# Side-chain requirements of a minibinder against ribonuclease VapC

The site on ribonuclease VapC from Actinomycetota posed a problem of mixed chemistry: nonpolar helical surface lay among acidic and basic side chains. A binder had to cover the former without stripping water from charges that it could not pair.

Target sequence: MIVVDASAAVHLALRDALPRLGPHDAVAPSLLWSETTSAIRHLAWRGDLEQELAERTVRALAEAPIRREPPSSLSLDALRVAARLGWVRTYDAEYLALAERLEVPLLTLDARLSRTARELVGLVPPDSI

Starting binder sequence: SWWRDFQEEDPEAVAEAEAAAEAEDESSGGRLTSRRRFFVLLRVLLRVLKREAEAKGIPTGIR

Folding the sequences together gives this model.
């Protein structure tokens, strides 16, 4: 089981590689889908993606083999993680809090999040996907 | 791997993007850090994917 963040999810989506997550039992906070949709919309709004590709990418993420974890108490855990790390925002902390709760590694392409995740929960080697 | 290929294909662009995101974070007091780095990395990915498609003569939805 692995936790997947928005940076990794969109990269896999744009490379048509989301099905490769199937064997890994991927999971994410519900935030993943809103964050990735917003990022894809931003790229399309800038003129970086054609609308058809943006829609296909959002649909692929919705259908991807990534389980959505219910947000029962994740918000409180995320607040505590952010406070422990001195972070103003809780969004990245949601991914860490979920990985910490489940005792599983994080898959991310964000260098700052990678450094923190390596120390707290461990990293999924990108080559393993 | 897809991640290593991404970093190796344009390491200067990735480094510049990370440096720009770090400078933005410093001036913003960290308010937009994760979102800005995320967008910068995605734009680097789009450049890489566009170059790969052009080398293969394949159309893309990337501008």
């Amino acid at each position: 089981m692995i936790v997947v963040d928005a940076s990794a999810a969109v990269h896999l989506a744009l490379r048509d590689a989301l099905p490769r997550l199937g064997p890994h039992d991927a999971v994410a906070p519900s935030l993943l889908w809103s964050e990735t949709t917003s990022a894809i919309r931003h790229l399309a709004w800038r003129g970086d993606l054609e609308q058809e590709l943006a829609e296909r990418t959002v649909r692929a993420l919705a259908e991807a083999p990534i389980r959505r974890e219910p947000p029962s108490s994740l918000s409180l855990d995320a607040l505590r993680v952010a406070a422990r790390l001195g972070w103003v925002r809780t969004y990245d902390a949601e991914y860490l809090a979920l990985a910490e709760r489940l005792e599983v590694p994080l898959l991310t392409l964000d260098a700052r999040l990678s450094r923190t995740a390596r120390e707290l929960v461990g990293l999924v080697p990108p080559d393993s996907i | 791997s897809w991640w290593r290929d991404f970093q190796e294909e344009d390491p200067e662009a990735v480094a510049e993007a990370e440096a720009a995101a770090e400078a933005e974070d410093e001036s913003s007091g960290g308010r937009l850090t994760s979102r800005r780095r995320f967008f910068v990395l995605l734009r680097v990915l789009l450049r890489v994917l566009k170059r790969e498609a052009e080398a293969k003569g394949i159309p893309t939805g990337i501008r």

All structures and outcomes described here were computational predictions rather than measurements.

The 63-residue binder had two helices. Helix 2 made most of the contacts, the start of helix 1 lay against target L109 and P126, and the C-terminal loop ran along target residues G47 to E50. Each variant was made from, and compared with, the best design so far, called the working design.

## 1. L42R+L46Y

Both leucines projected from helix 2, L42 onto target V10 and L43, and L46 onto target L43 and L49. The variant ranked worse and was dropped. It could not be placed reliably on the target, but a charge and a bulky polar ring plausibly suited this aliphatic surface poorly.

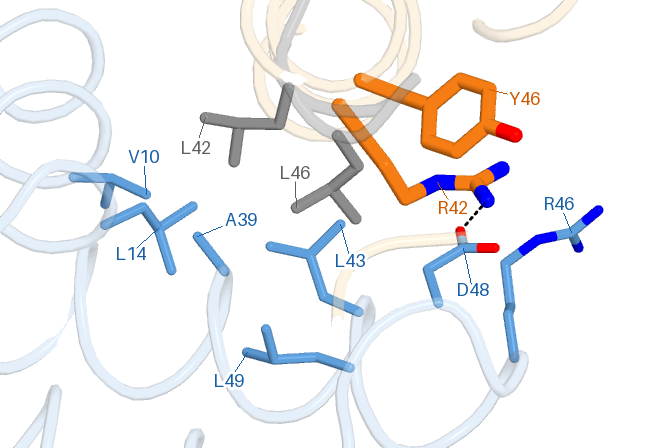
L42R+L46Y is shown near target V10, L43 and L49, with old side chains gray, new ones orange and target residues blue. Each close-up shows one of several predicted models, with close polar atoms joined by dashes; the discussion ignores those that don't recur across predictions.

## 2. R37L+R63E

In helix 2, R37 formed a salt bridge with target D110 while lying against the like-charged target R112. Terminal R63 touched target G47 and E50 and shared a backbone hydrogen bond with target D48. The pair was predicted to be neutral and was not adopted. Without a dependable model of the complex, tolerance could not be distinguished from offsetting effects.

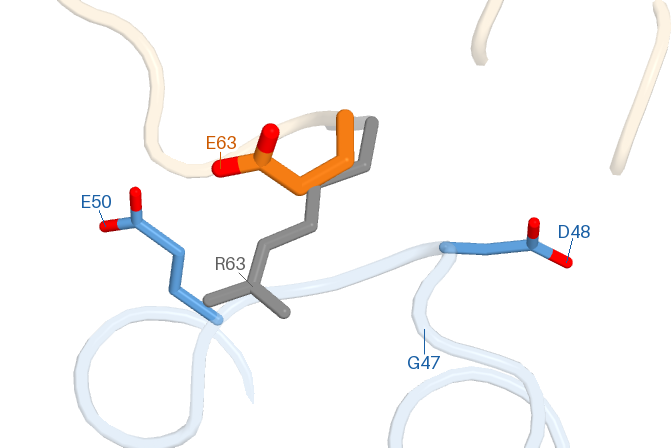
R63E is shown beside target G47, D48 and E50.

## 3. F38L+F39I

These phenylalanines sat in helix 2, F38 against target A6, S7, V10 and A39, and F39 against target A39 and H42. By the model, the variant was more likely to bind, and it became the working design. Binder L38 exchanged target V10 for E35, I39 kept its predecessor's partners, and binder R43 gained a salt bridge to target D48. Smaller nonpolar side chains may have let the helix seat better, although neither mutation was tested alone.

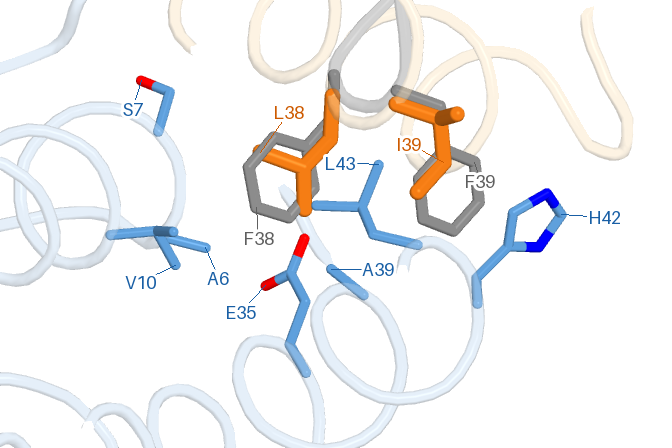
F38L+F39I is shown with target A6, S7, V10, E35, A39 and H42.

## 4. L42H+I62R

Binder L42 covered target V10 and L43, whereas I62, in the terminal loop, only grazed target D48, L49 and L53. The combination was predicted to be strongly deleterious and was discarded. No reliable complex emerged. A second loss with a polar residue at position 42 suggested a need for nonpolar character there, though both involved another mutation.

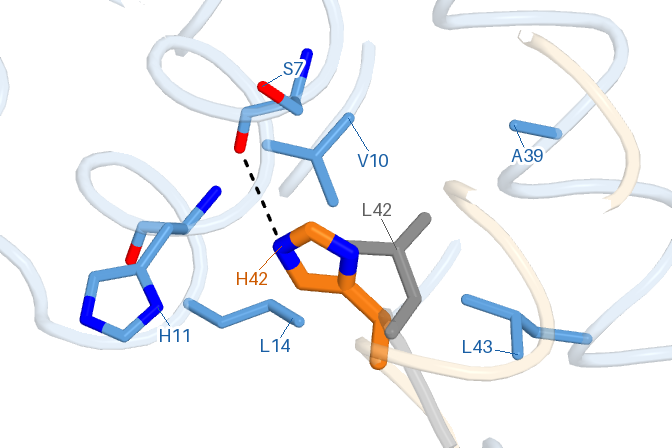
L42H is shown among target V10, H11, L14 and L43.

## 5. D10Q+G61L

Binder D10, in helix 1, had no persistent contact, and loop residue G61 made a backbone hydrogen bond with target E50. This variant ranked better, and both mutations were carried forward. Q10 hydrogen-bonded to the backbone of target L109 and A111, while L61 kept the backbone bond and added packing on target E50, E52 and L53. These gains apparently outweighed the loss of salt bridges from binder D25 and R37 to target R112 and D92, respectively.

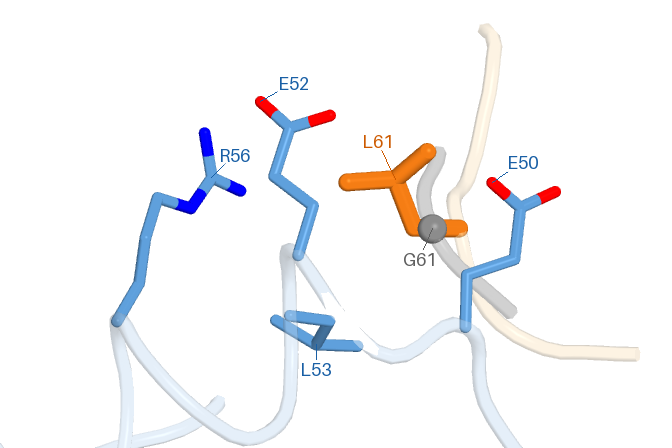
G61L is shown against target E50, E52, L53 and R56.

## 6. L38Q+L61G

Binder L38 contacted target A6, S7, E35 and A39, and L61 rested on target E50, E52 and L53. The model judged the variant less likely to bind, so both leucines stayed. Q38 hydrogen-bonded to target E35 but lost the packing, and G61 retained only the backbone bond. One new polar contact probably could not replace the nonpolar surface given up.

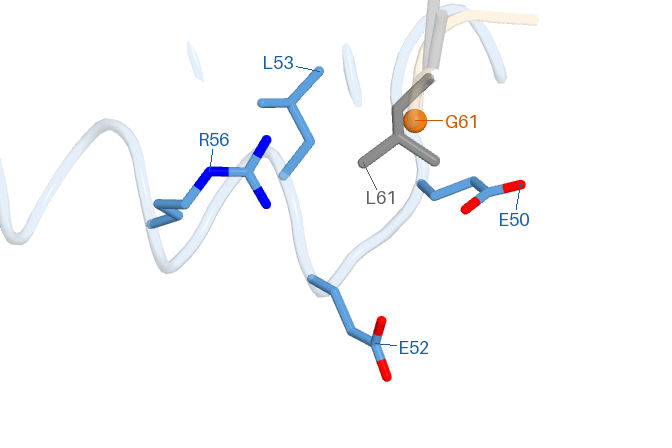
L61G is shown next to target E50, E52, L53 and R56.

## 7. L61E+R63M

In the terminal loop, L61 lay on target E50, E52 and L53, and R63 along target G47, D48 and E50. The ranking was essentially unchanged, and the working design stood. E61 lost the backbone bond and approached the like-charged target E50, but still touched target L53 and paired with target R56. M63 preserved the backbone bond to target D48. Gains and losses may have cancelled.

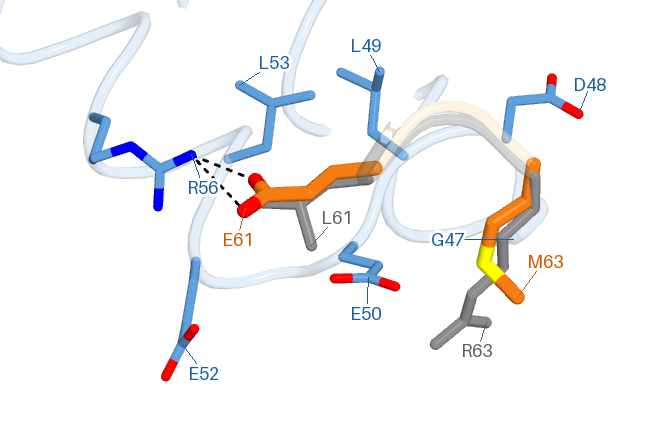
L61E+R63M is shown with target D48, E50, L53 and R56.

## 8. T33E+L49D

T33, in the loop between the binder's helices, brushed target R89, and L49 of helix 2 packed against target L14 and R15. The mutations were predicted to be deleterious together and were not kept. E33 contacted target R89, and D49 formed a salt bridge with target R15 but left target L14. Binder F6 and Q10 also lost contact with target L109. An ion pair, which carries a desolvation cost, seemed a poor substitute for leucine packing.

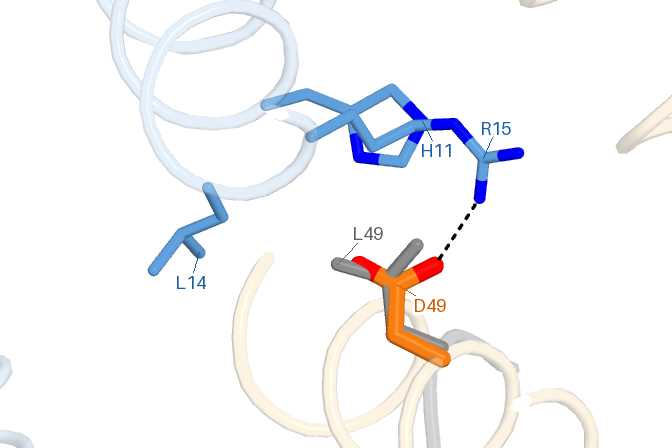
L49D is shown near target H11, L14 and R15.

## 9. R35M+R63N

Early in helix 2, R35 leaned on target Y91, while terminal R63 adjoined target G47, D48 and E50. By the model, binding was about as likely as before, and neither mutation was retained. M35 packed against target E35, S38 and A39. N63 kept the backbone bond and added hydrogen bonds to target G47 and E50, suggesting that the main chain mattered more than the side chain at this position.

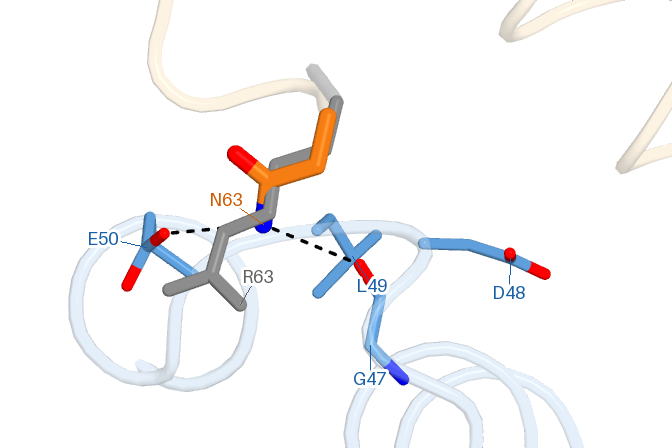
R63N is shown alongside target G47, D48, L49 and E50.

## 10. Q10K+L45Q

Binder Q10 hydrogen-bonded to the backbone of target L109 and A111, and L45, in helix 2, touched target H11. The variant ranked worse and was set aside. K10 made no lasting contact, whereas Q45 stayed on target H11 and added a hydrogen bond. Either the lost backbone bonds or the cost of partly burying an amide could have been responsible.

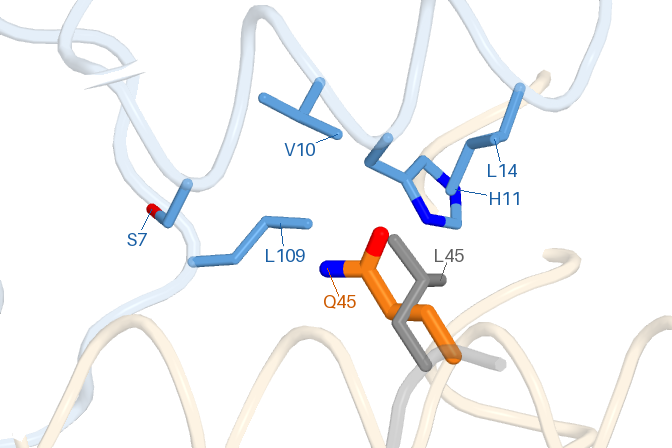
L45Q is shown with target V10, H11, L14 and L109.

## 11. L38F+R43I+L49V

Along helix 2, L38 touched target A6, S7, E35 and A39; R43 lay against target R46 and paired with target D48; and L49 covered target L14 and R15. The triple mutant was far less likely to bind, by the model, and was rejected. F38 had the same partners as leucine, but I43 lost the salt bridge and scarcely reached the target, and V49 kept only target L14. Shorter reach and the lower helix propensity of β-branched residues may both have contributed.

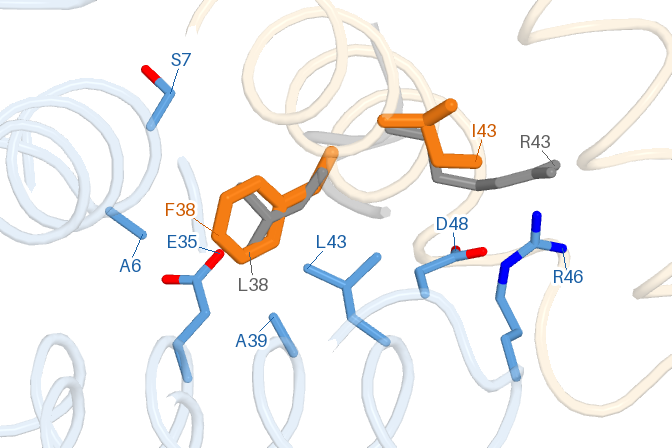
L38F+R43I is shown with target A6, E35, A39, R46 and D48.

## 12. D5E+V14E+E24A

None of these helix 1 residues had a stable contact with the target. The set was predicted to be beneficial and entered the working design. E5 and A24 remained out of contact, and E14 sat near the like-charged target D110, so their contacts did not explain the gain. Elsewhere, binder W2 reached target P126 and D127, and binder R37 regained its bridge to target D92, perhaps through a shift of helix 1.

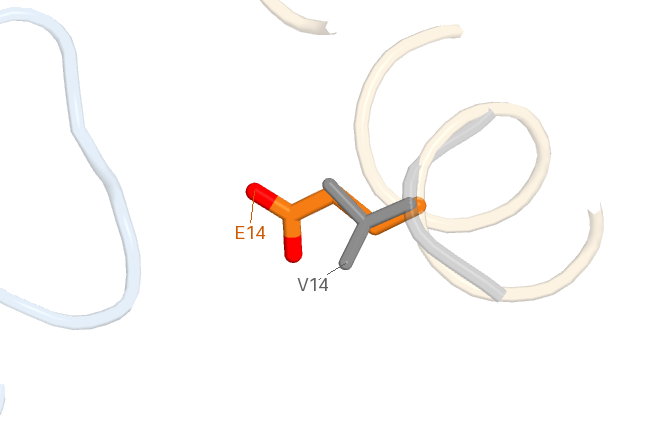
V14E is shown with no target residue near enough to be drawn.

## 13. R35I+E52Q

At opposite ends of helix 2, R35 now lacked a steady partner, and binder E52 formed a salt bridge with target R15. The variant ranked far worse and was abandoned. I35 packed against target S38 and H42, but Q52 disengaged, and binder W2, W3 and R37 also lost contacts. Since methionine had been tolerated at position 35 in variant 9, the broken bridge to target R15 was a likely cause, though an effect of isoleucine was not excluded.

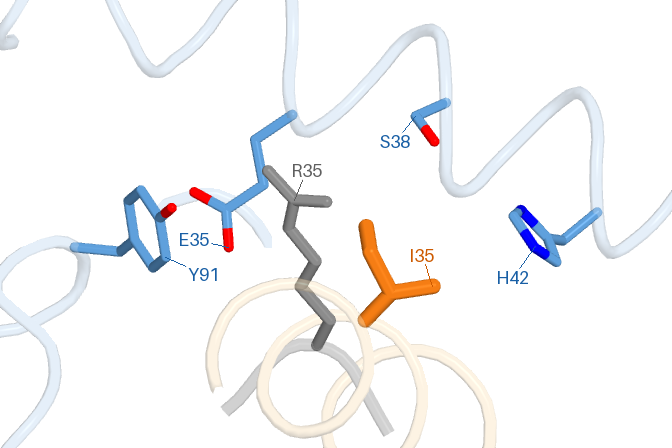
R35I is shown among target E35, S38, H42 and Y91.

## 14. I39D+L46N

From helix 2, I39 met target A39 and H42, and L46 met target L43, D48 and L49. A strongly deleterious effect was predicted, leaving the working design unchanged. The bound arrangement was uncertain. Short polar side chains presumably sacrificed hydrophobic burial and may also have weakened the helix.

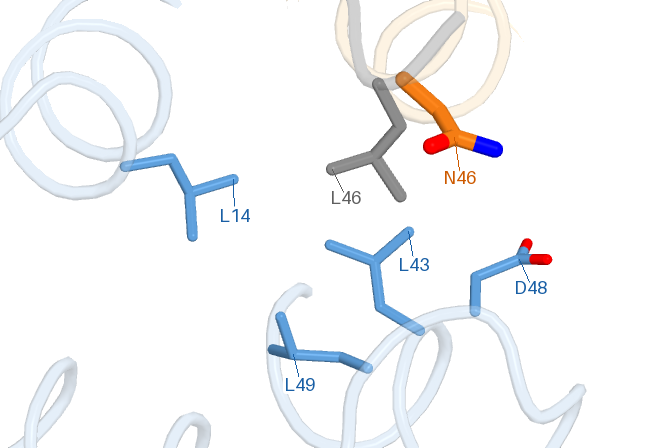
L46N is shown near target L14, L43, D48 and L49.

## 15. L38Y+R43P

Binder L38 filled the space by target A6, S7, E35 and A39, while R43 bridged to target D48. The model found this variant much less likely to bind, and it was not taken forward. No trustworthy placement was obtained. Proline lacks a backbone NH and probably disrupted helix 2, and tyrosine may have been too large or polar for its site.

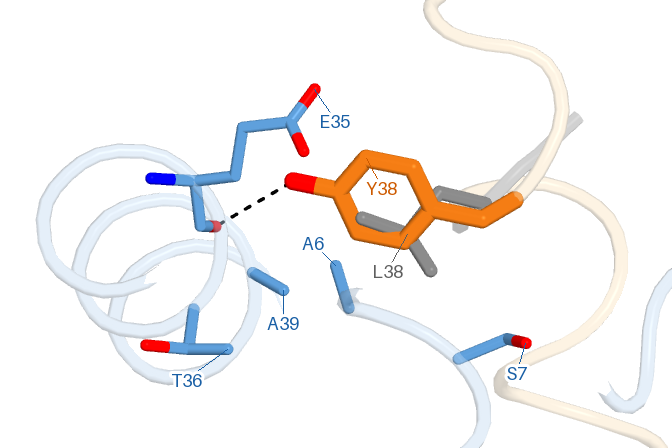
L38Y is shown with target A6, S7, E35, T36 and A39.

## 16. I39A+R63H

Binder I39 rested on target A39 and H42, and R63 now had a salt bridge to target E50 besides its backbone bond to target D48. This pair ranked far worse and was dropped. Its contacts could not be assigned with confidence. Because position 63 had varied in three neutral variants, truncation of I39 was the more probable cause.

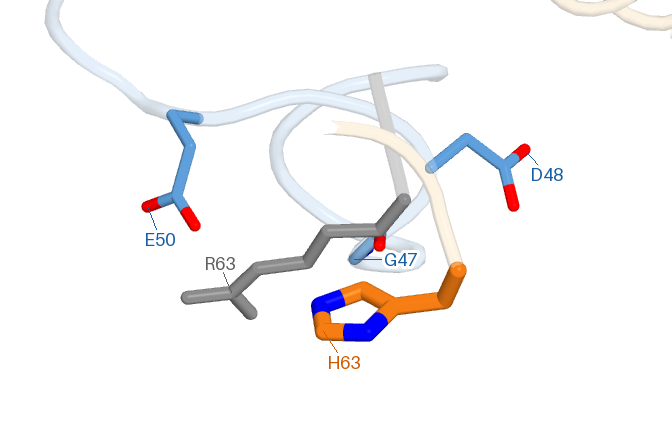
R63H is shown beside target G47, D48 and E50, with the variant superimposed on the earlier design's pose.

## 17. E22A+L41N

Binder E22, in helix 1, had no consistent partner, and L41, in helix 2, lay against target S7 and D110. The variant was predicted to be beneficial, and both mutations were kept. N41 hydrogen-bonded to target D110, A22 stayed out of contact, and binder Q10 recovered its bond to the target L109 backbone. An amide plausibly suited the neighboring carboxylate better than leucine had, although a contribution from A22 could not be separated.

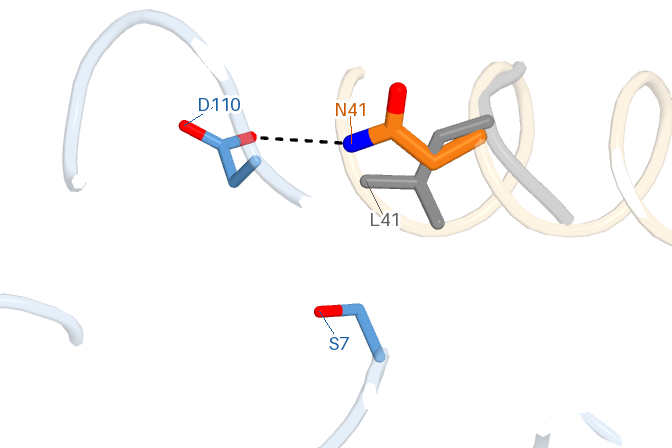
L41N is shown with target S7 and D110.

## The final design and what the predictions favored

Variant 17 was the best overall. It carried D5E+D10Q+V14E+E22A+E24A+F38L+F39I+L41N+G61L, ranked far better than the starting design, and had a confidently predicted interface.

Final binder sequence: SWWREFQEEQPEAEAEAEAAAAAADESSGGRLTSRRRLIVNLRVLLRVLKREAEAKGIPTLIR

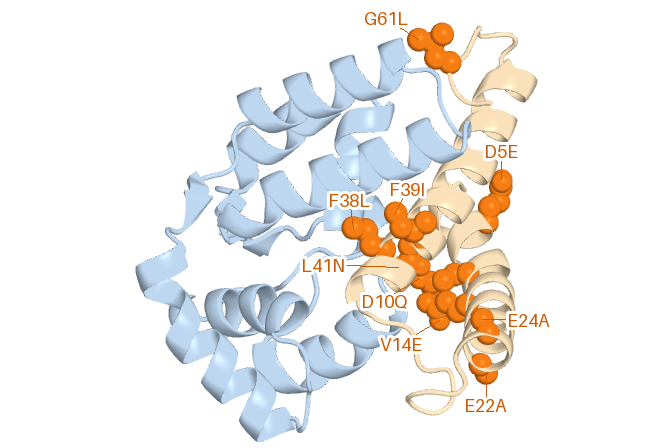
The final complex is shown with the target pale blue, the binder pale orange and side chains that differ from the start as orange spheres.

The predictions favored an aliphatic face on binder helix 2, formed by L38, I39, L42, L45, L46 and L49, covering the target helices around V10, L14, A39 and L43. Polar residues bordered it where they had partners: binder R37 with target D92 and D110, binder N41 with target D110, binder R43 with target D48, and binder E52 with target R15.

On one flank, binder W2 and W3, which were never varied, packed near target L109, and glutamine at position 10 reached the target backbone. On the other, the terminal loop paired through its main chain, favoring a side chain at position 61 long enough to reach target L53 and accepting several residues at position 63.

Since mutations always came in combination, preferences at single positions remained inferences. Taken together, the predictions argued against polar or charged residues on the aliphatic face, even when they formed new bonds, and against aromatic rings at position 38, shorter side chains at positions 39 and 49, proline within helix 2, and loss of the salt bridges to target R15 and D48.